Biochemist: The target is a bacterial DUF302 domain-containing protein, and the binder is an antibody Fv, with each chain numbered sequentially.

Target: MELGIGTTLTADFDDAVARTRAALQEQGFGVLTEIDLQTTLKEKIGADLDRYLILGACNPGLANRAVGADPQIGLLLPCNVVVRSEGSSAVVVEAMNPQLMVEVTGNPELAAVAEEAAGLLRAAVGSLTS

Starting design: VH: QVQLQESGPGLVKPSETLSLTCTVSGFSNTIDLWHWVRQAPGKGLEWLGVISAEGKTVYNTPFTSRLTISVDTSKNQFSLKLSSVTAADTAVYYCARSKGTYLLHWGQGTLVTVSS VL: EIVLTQSPDFQSVTPKEKVTITCRASQSVSDGLHWYQQKPDQSPKLLIKHASELLSGIPSRFSGSGSGTDFTLTINSLEAEDAATYYCQQGYSKLYTFGQGTKLEIK

A model of the two together, with the target as the first chain:
């Protein structure tokens, strides 16, 4: 099973981020949290990381169903989406694979919500290359 | 390639416990869910229940008092016990592996007959 | 419990004709509806997942459509090897259910 659902773009980084937010919103995912890992690690320890942004994406209906099926699932929420530079002109966009919720918890009741979330994230990521 | 094979007695007496094992070969994946499905002769498919590698189960409502599904991940096996069987439990029993919510890989099925 | 009702229960069809099988769910299952083919004395075989996604190796004459409560499996230009019983299945609920089945015979 793959860790993430992703694609690689040839694009300006800020443009890739804007397109990623729009694609997620089209599938019902709002961005609740944001971590600029490059800037944070530069400030905290002087690290030289290529651009690396972590977006915490949430579809409220799916999150409500997941918590209803397993209250502990909040440890794996929100669904993180990483936007990161790779090399000179590539930008990788990769969403966490929600099927990991079933693998980590071993709870079969999460299978349907995980599958639906994965389908929506695949649609969002897939729209970035069309 | 993933393969599933059911094994166990083909004849069980009424009131006794039906017991089957499904052996998984090819590869094992901790995110897969493992199911039992049965089919009475000439009838449709009936879902019995599911188990995860962690041993968590969901049983179909009519079977909650008689059905036990268990897993032994060290042997790549999961099993079915159905207690207090009657002639109505005569069926071909299939084990199956799901990806997400669809049953992708199926065993060949084994006929279990409940008869004196 | 989500009840899946297929129609028709049985259909005798001529090769090369178009066949349509329907599945109605008692409540919405979104696109969480899957189709299986079972030939005599064989295990069921997954044809279509998520209402419309054809599995690799399944002939393109098979297609699926629908969402919510009403779903259709279509076989365009039926072939003799398609004689089988077809089942829909949902896993949207934690309690999986199958439709009662639709048997196709070749005339």
């Amino acid at each position: 099973m793959e860790l993430g659902i992703g694609t690689t773009l040839t694009a300006d980084f800020d443009d890739a981020v804007a397109r990623t937010r729009a694609a997620l919103q089209e599938q019902g995912f709002g961005v609740l949290t944001e971590i600029d890992l490059q800037t944070t690690l530069k400030e905290k320890i002087g690290a030289d990381l290529d651009r690396y942004l972590i977006l915490g994406a949430c579809n409220p209906g799916l999150a409500n169903r997941a918590v209803g099926a397993d209250p502990q699932i909040g440890l794996l929420l929100p669904c993180n989406v990483v936007v990161r530079s790779e090399g000179s002109s590539a930008v990788v966009v990769e969403a966490m694979n929600p099927q990991l919720m079933v693998e980590v918890t071993g709870n079969p009741e999460l299978a349907a919500v995980a599958e639906e979330a994965a389908g929506l994230l695949r649609a969002a990521v897939g729209s970035l290359t069309s | 390639q993933v393969q599933l094979q059911e094994s166990g007695p083909g004849l069980v007496k009424p009131s006794e416990t039906l017991s089957l094992t499904c052996t998984v070969s090819g590869f094992s994946n901790t995110i897969d869910l493992w199911h039992w499905v049965r089919q009475a002769p000439g009838k449709g498919l009936e879902w019995l229940g599911v188990i995860s590698a962690e041993g968590k189960t969901v049983y179909n409502t009519p079977f909650t008092s008689r059905l036990t599904i268990s897993v032994d991940t060290s042997k790549n096996q999961f099993s079915l016990k159905l207690s207090s069987v009657t002639a109505a439990d005569t069926a071909v029993y299939y084990c199956a592996r799901s990806k997400g919510t669809y049953l992708l890989h199926w065993g060949q099925g084994t006929l279990v007959t409940v008869s004196s | 419990e989500i009840v899946l009702t297929q129609s028709p229960d049985f259909q005798s069809v001529t090769p090369k004709e178009k066949v349509t099988i329907t599945c109605r769910a008692s409540q919405s299952v979104s696109d969480g509806l899957h189709w299986y083919q079972q030939k005599p004395d064989q295990s069921p075989k997954l044809l279509i997942k998520h209402a419309s996604e054809l599995l690799s190796g399944i002939p393109s004459r098979f297609s699926g459509s629908g969402s919510g409560t009403d779903f259709t499996l279509t076989i365009n230009s039926l072939e003799a090897e398609d004689a089988a019983t077809y089942y829909c299945q949902q896993g949207y609920s934690k309690l999986y259910t199958f439709g009662q089945g639709t048997k196709l015979e070749i005339k």

Where is the site?

Structural biologist: It covers a helical stretch of the target from Q99 to T105, a loop at G106 and N107, and another helical stretch from P108 to E116, along with M1 and R65. Every structure and outcome here comes from prediction, and none is measured.

Biochemist: What does VH K56H do in CDR-H2?

Structural biologist: Computed binding drops sharply from the starting design. VH K56 hydrogen-bonds to the backbone of target T105 and lies against G106 and N107. With histidine, the Fv has no reliable placement. The shorter, stiffer ring probably cannot match lysine's reach, so lysine stays.

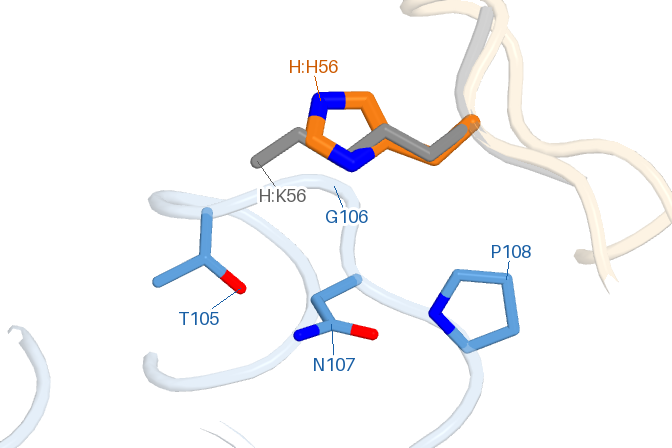
VH K56H beside target T105, G106, N107 and P108, with the old side chain gray, the new one orange and target residues blue. Throughout, dashed lines are the polar contacts of just the one model drawn; the text follows the consensus of the predictions, so the two can differ.

Biochemist: And VL H50Y, in CDR-L2?

Structural biologist: The predicted effect is strongly negative. VL H50 rests against target E115 and hydrogen-bonds to it, whereas tyrosine leaves the docking uncertain. Tyrosine can donate a hydrogen bond too, but its extra length may carry the donor past the carboxylate.

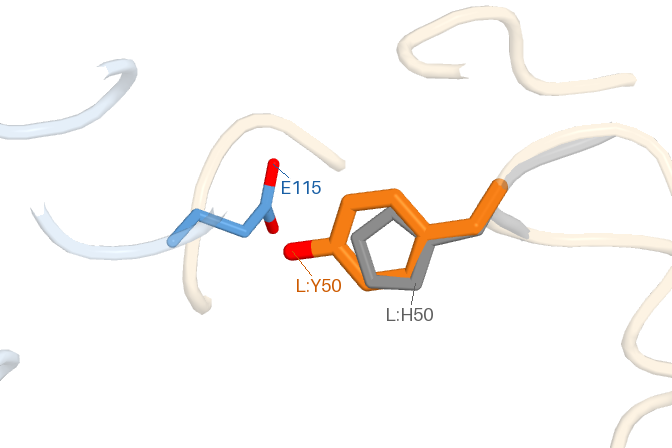
VL H50Y, overlaid on the earlier pose, with target E115.

Biochemist: What about VL Y96V, in CDR-L3?

Structural biologist: Computed binding goes down. VL Y96 only grazes target A111, yet the valine variant has no dependable pose. So faint a contact hardly explains the loss, though the ring may support the neighbouring loops.

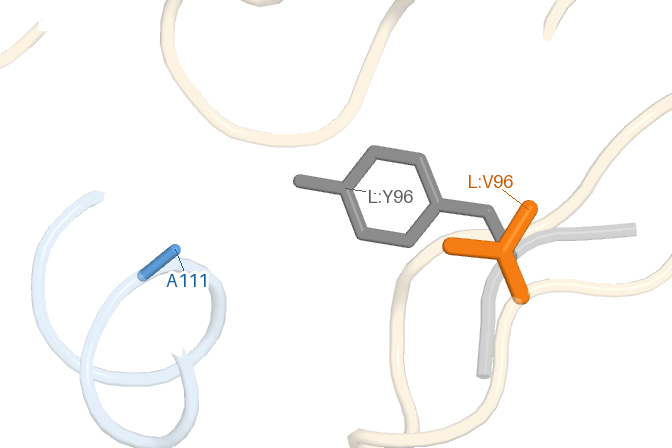
VL Y96V near target A111.

Biochemist: How does VH N29S fare in CDR-H1?

Structural biologist: Computed binding goes up, and this variant becomes the running best. Neither asparagine nor serine touches the target consistently, but neighbouring VH T30 now packs against target E103. The benefit may be indirect, with the smaller side chain letting the loop settle differently.

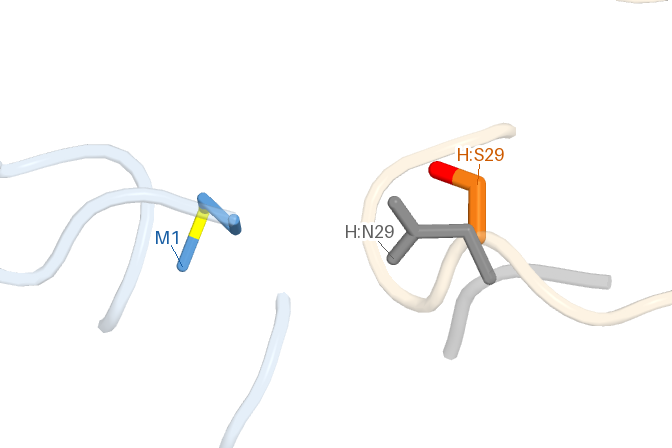
VH N29S near target M1.

Biochemist: On that background, what does VH L33Q do in the same loop?

Structural biologist: It has a large negative predicted effect. VH L33 sits against target P108, and with glutamine no convincing complex emerges. Proline's ring is a nonpolar surface, which likely suits leucine better than an amide that needs hydrogen-bond partners.

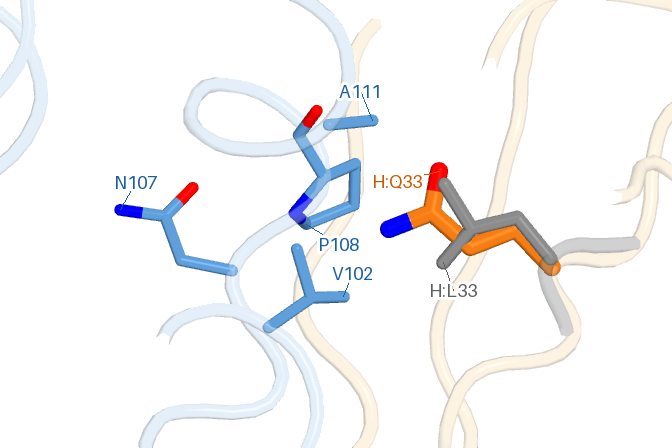
VH L33Q, overlaid on the earlier pose, with target V102, N107, P108 and A111.

Biochemist: And VL G32L, in CDR-L1?

Structural biologist: The predicted effect is positive, so the mutation is carried forward. Glycine makes no lasting contact, while leucine reaches target A112, E115 and E116. It plausibly fills vacant space over the alanine methyl and the glutamates' hydrocarbon stems. VL S30 also gains a hydrogen bond to target E116, and VH T101 picks up packing against target A111.

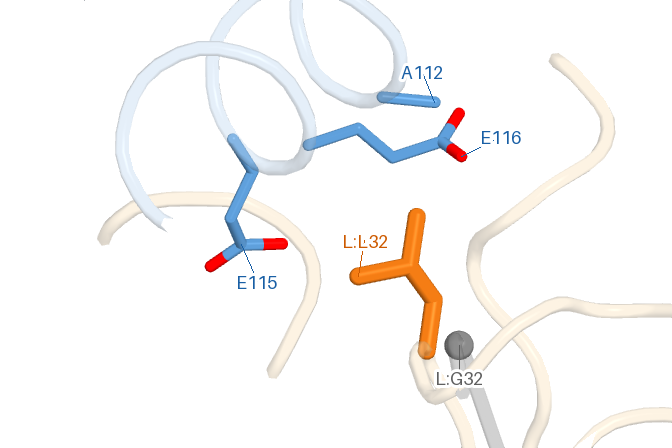
VL G32L with target A112, E115 and E116.

Biochemist: What happens with VL K94M, in CDR-L3?

Structural biologist: Computed binding falls far below the running best. VL K94 lies along target E109 and forms a salt bridge with it, while methionine touches target P108 instead. Methionine is similarly long but neutral, which suggests that the new packing cannot replace the charge pair.

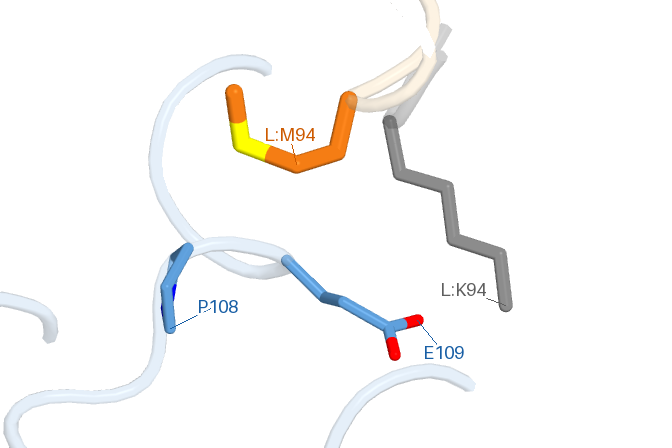
VL K94M with target P108 and E109.

Biochemist: How about VH S52F, in CDR-H2?

Structural biologist: That sends computed binding steeply down. VH S52 nestles against target G106 and hydrogen-bonds to its backbone, but the phenylalanine variant cannot be placed with confidence. The ring has no hydroxyl and is probably too bulky for such a close approach.

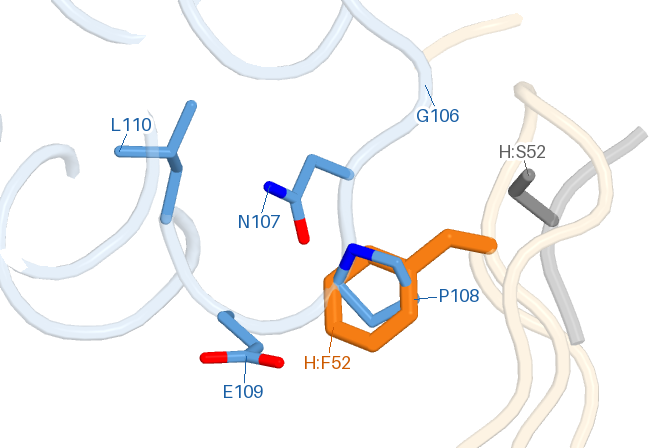
VH S52F, overlaid on the earlier pose, with target G106 through L110.

Biochemist: In CDR-H3, what does VH T101Y do?

Structural biologist: Its predicted effect is heavily negative. VH T101 fits against target A111, A112 and E115, and hydrogen-bonds to E115 through both side chain and backbone. Tyrosine yields no trustworthy pose, presumably because its ring cannot fit so near the helix.

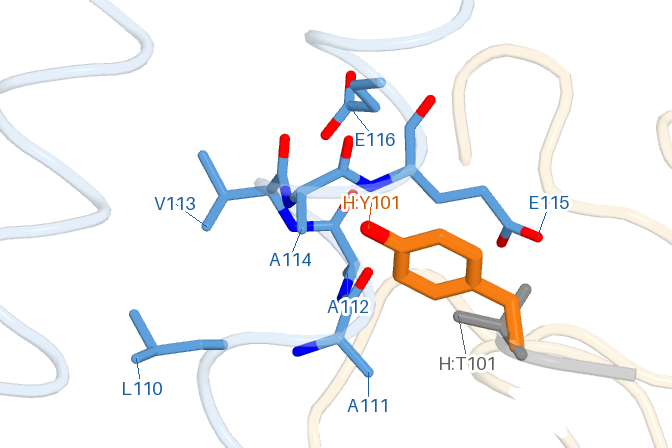
VH T101Y, overlaid on the earlier pose, with target L110 through E116.

Biochemist: And VH T101K?

Structural biologist: Computed binding again goes far down. Threonine's packing and hydrogen bonds give way to an unresolved placement. Lysine could in principle pair with target E115, but both variants suggest that a compact shape matters here, and complementary charge does not make up for it.

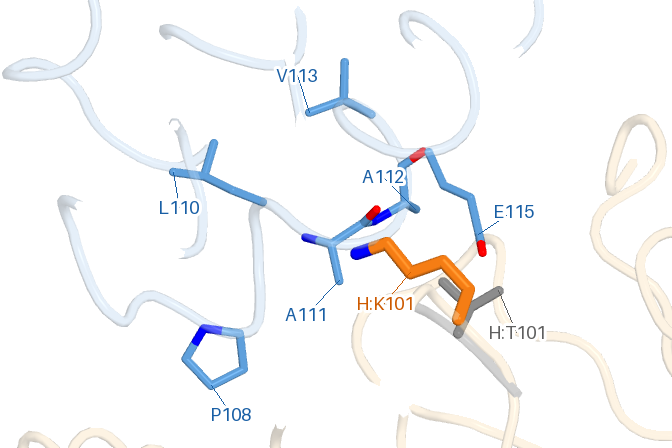
VH T101K, overlaid on the earlier pose, with target P108, A111, A112 and E115.

Biochemist: What comes of VH T30G, in CDR-H1?

Structural biologist: Computed binding rises, making this the running best. VH T30 packs against target E103 and hydrogen-bonds to it, while glycine merely brushes M1 and E103. However, VH I31 gains contact with target V102. Removing the side chain may free the loop to seat that isoleucine, a nonpolar contact that could outweigh the lost hydrogen bond.

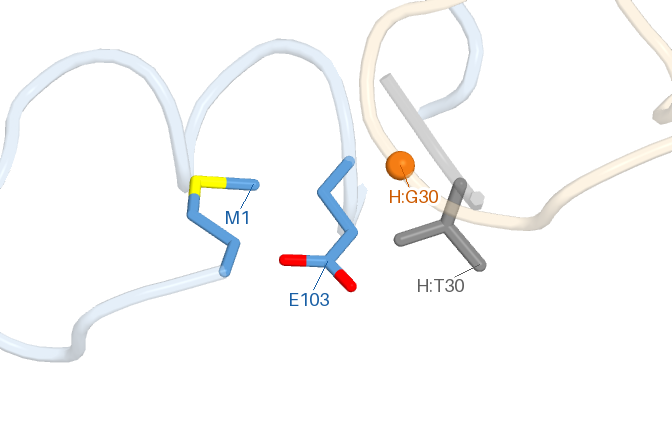
VH T30G with target M1 and E103.

Biochemist: And VH L103F, in CDR-H3?

Structural biologist: Computed binding is essentially unchanged, so leucine stays. Neither side chain has a persistent contact with the target, which may explain the tolerance. VH V58 loses its packing against target P108, at no evident cost.

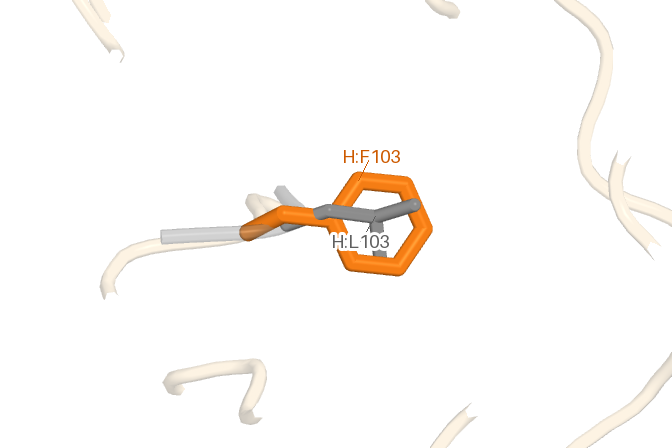
VH L103F, with no target residue close enough to be drawn.

Biochemist: What does VH S52Y give in CDR-H2?

Structural biologist: A strongly negative predicted effect. In place of serine's close fit and hydrogen bond at target G106, there is no settled binding mode. Tyrosine has a hydroxyl, but at the far end of a ring, so it likely crowds the target loop as phenylalanine would.

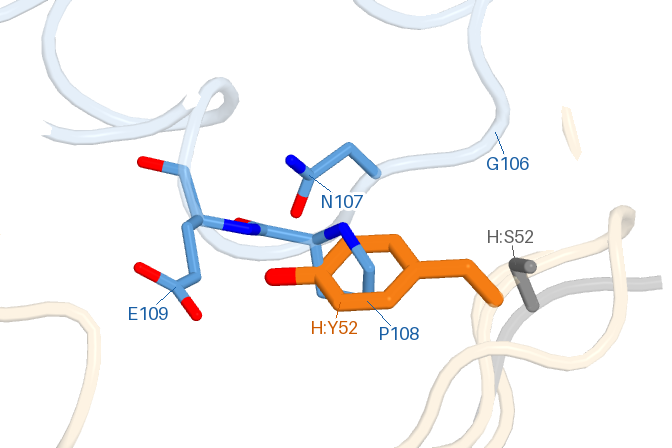
VH S52Y, overlaid on the earlier pose, with target G106 through E109.

Biochemist: How does VH G30L fare in CDR-H1?

Structural biologist: Computed binding goes down, and glycine is kept. Leucine packs against target E103, which glycine only skims, but VH I31 loses target Q99 and V102. With either threonine or leucine here, the contact between VH I31 and target V102 is missing, so a side chain may hinder its neighbour.

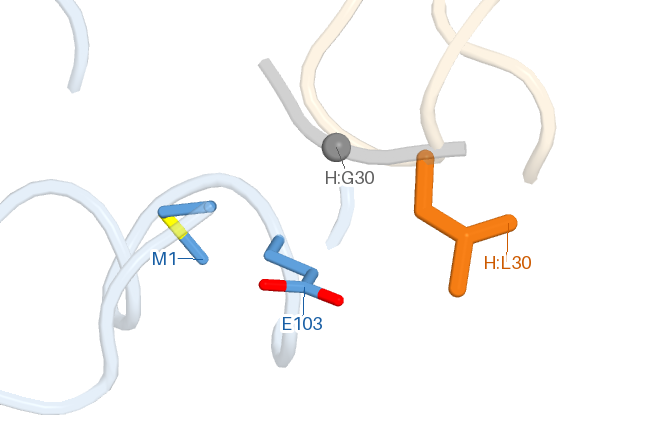
VH G30L with target M1 and E103.

Biochemist: And VH S52N, in CDR-H2?

Structural biologist: The predicted effect is negative, and large. Asparagine keeps the hydrogen bond to the backbone of target G106, but neither it nor VH E54 packs against that glycine any longer. Together with the aromatic variants, this suggests that even modest extra bulk spoils the fit.

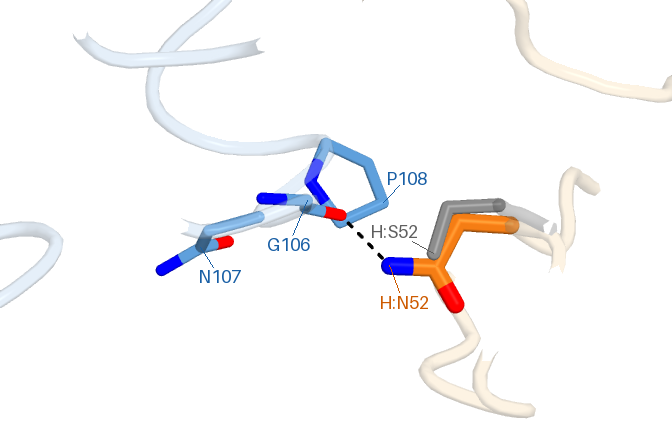
VH S52N with target G106, N107 and P108.

Biochemist: Which design is best overall?

Structural biologist: The one carrying VH N29S/T30G and VL G32L. Its computed binding is far above the starting design's, and its interface is predicted with confidence.

Final design: VH: QVQLQESGPGLVKPSETLSLTCTVSGFSSGIDLWHWVRQAPGKGLEWLGVISAEGKTVYNTPFTSRLTISVDTSKNQFSLKLSSVTAADTAVYYCARSKGTYLLHWGQGTLVTVSS VL: EIVLTQSPDFQSVTPKEKVTITCRASQSVSDLLHWYQQKPDQSPKLLIKHASELLSGIPSRFSGSGSGTDFTLTINSLEAEDAATYYCQQGYSKLYTFGQGTKLEIK

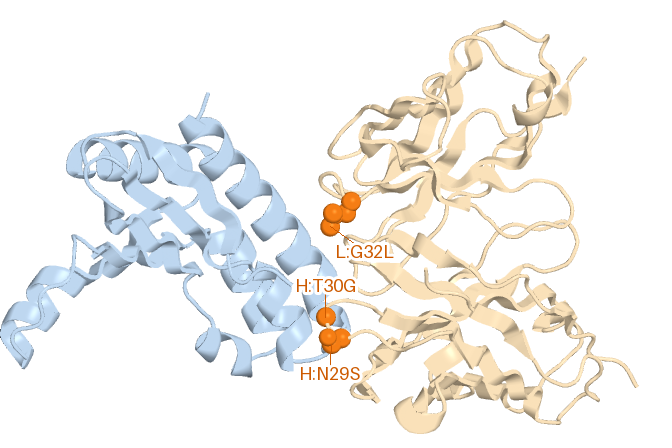
The whole final complex, with the target pale blue, the binder pale orange and the side chains that differ from the start as orange spheres.

Biochemist: So what does this target want from a binder?

Structural biologist: The predictions favor small hydroxyl side chains where the fit is close: VH S52 at target G106, and VH T101 at target A111, A112 and E115. Around them, they favor polar partners with suitable reach and charge: VH K56 for the backbone of target T105, VL K94 for target E109 and VL H50 for target E115. Aliphatic side chains supply the packing, with VH L33 on target P108, VL L32 over target A112 and VH I31 on target V102, apparently helped by the small VH S29 and G30.

They argue against bulk at VH 30, 52 or 101, a polar amide at VH 33, and tyrosine at VL 50. They also favor keeping both lysines and VL Y96, even though that ring scarcely meets the target.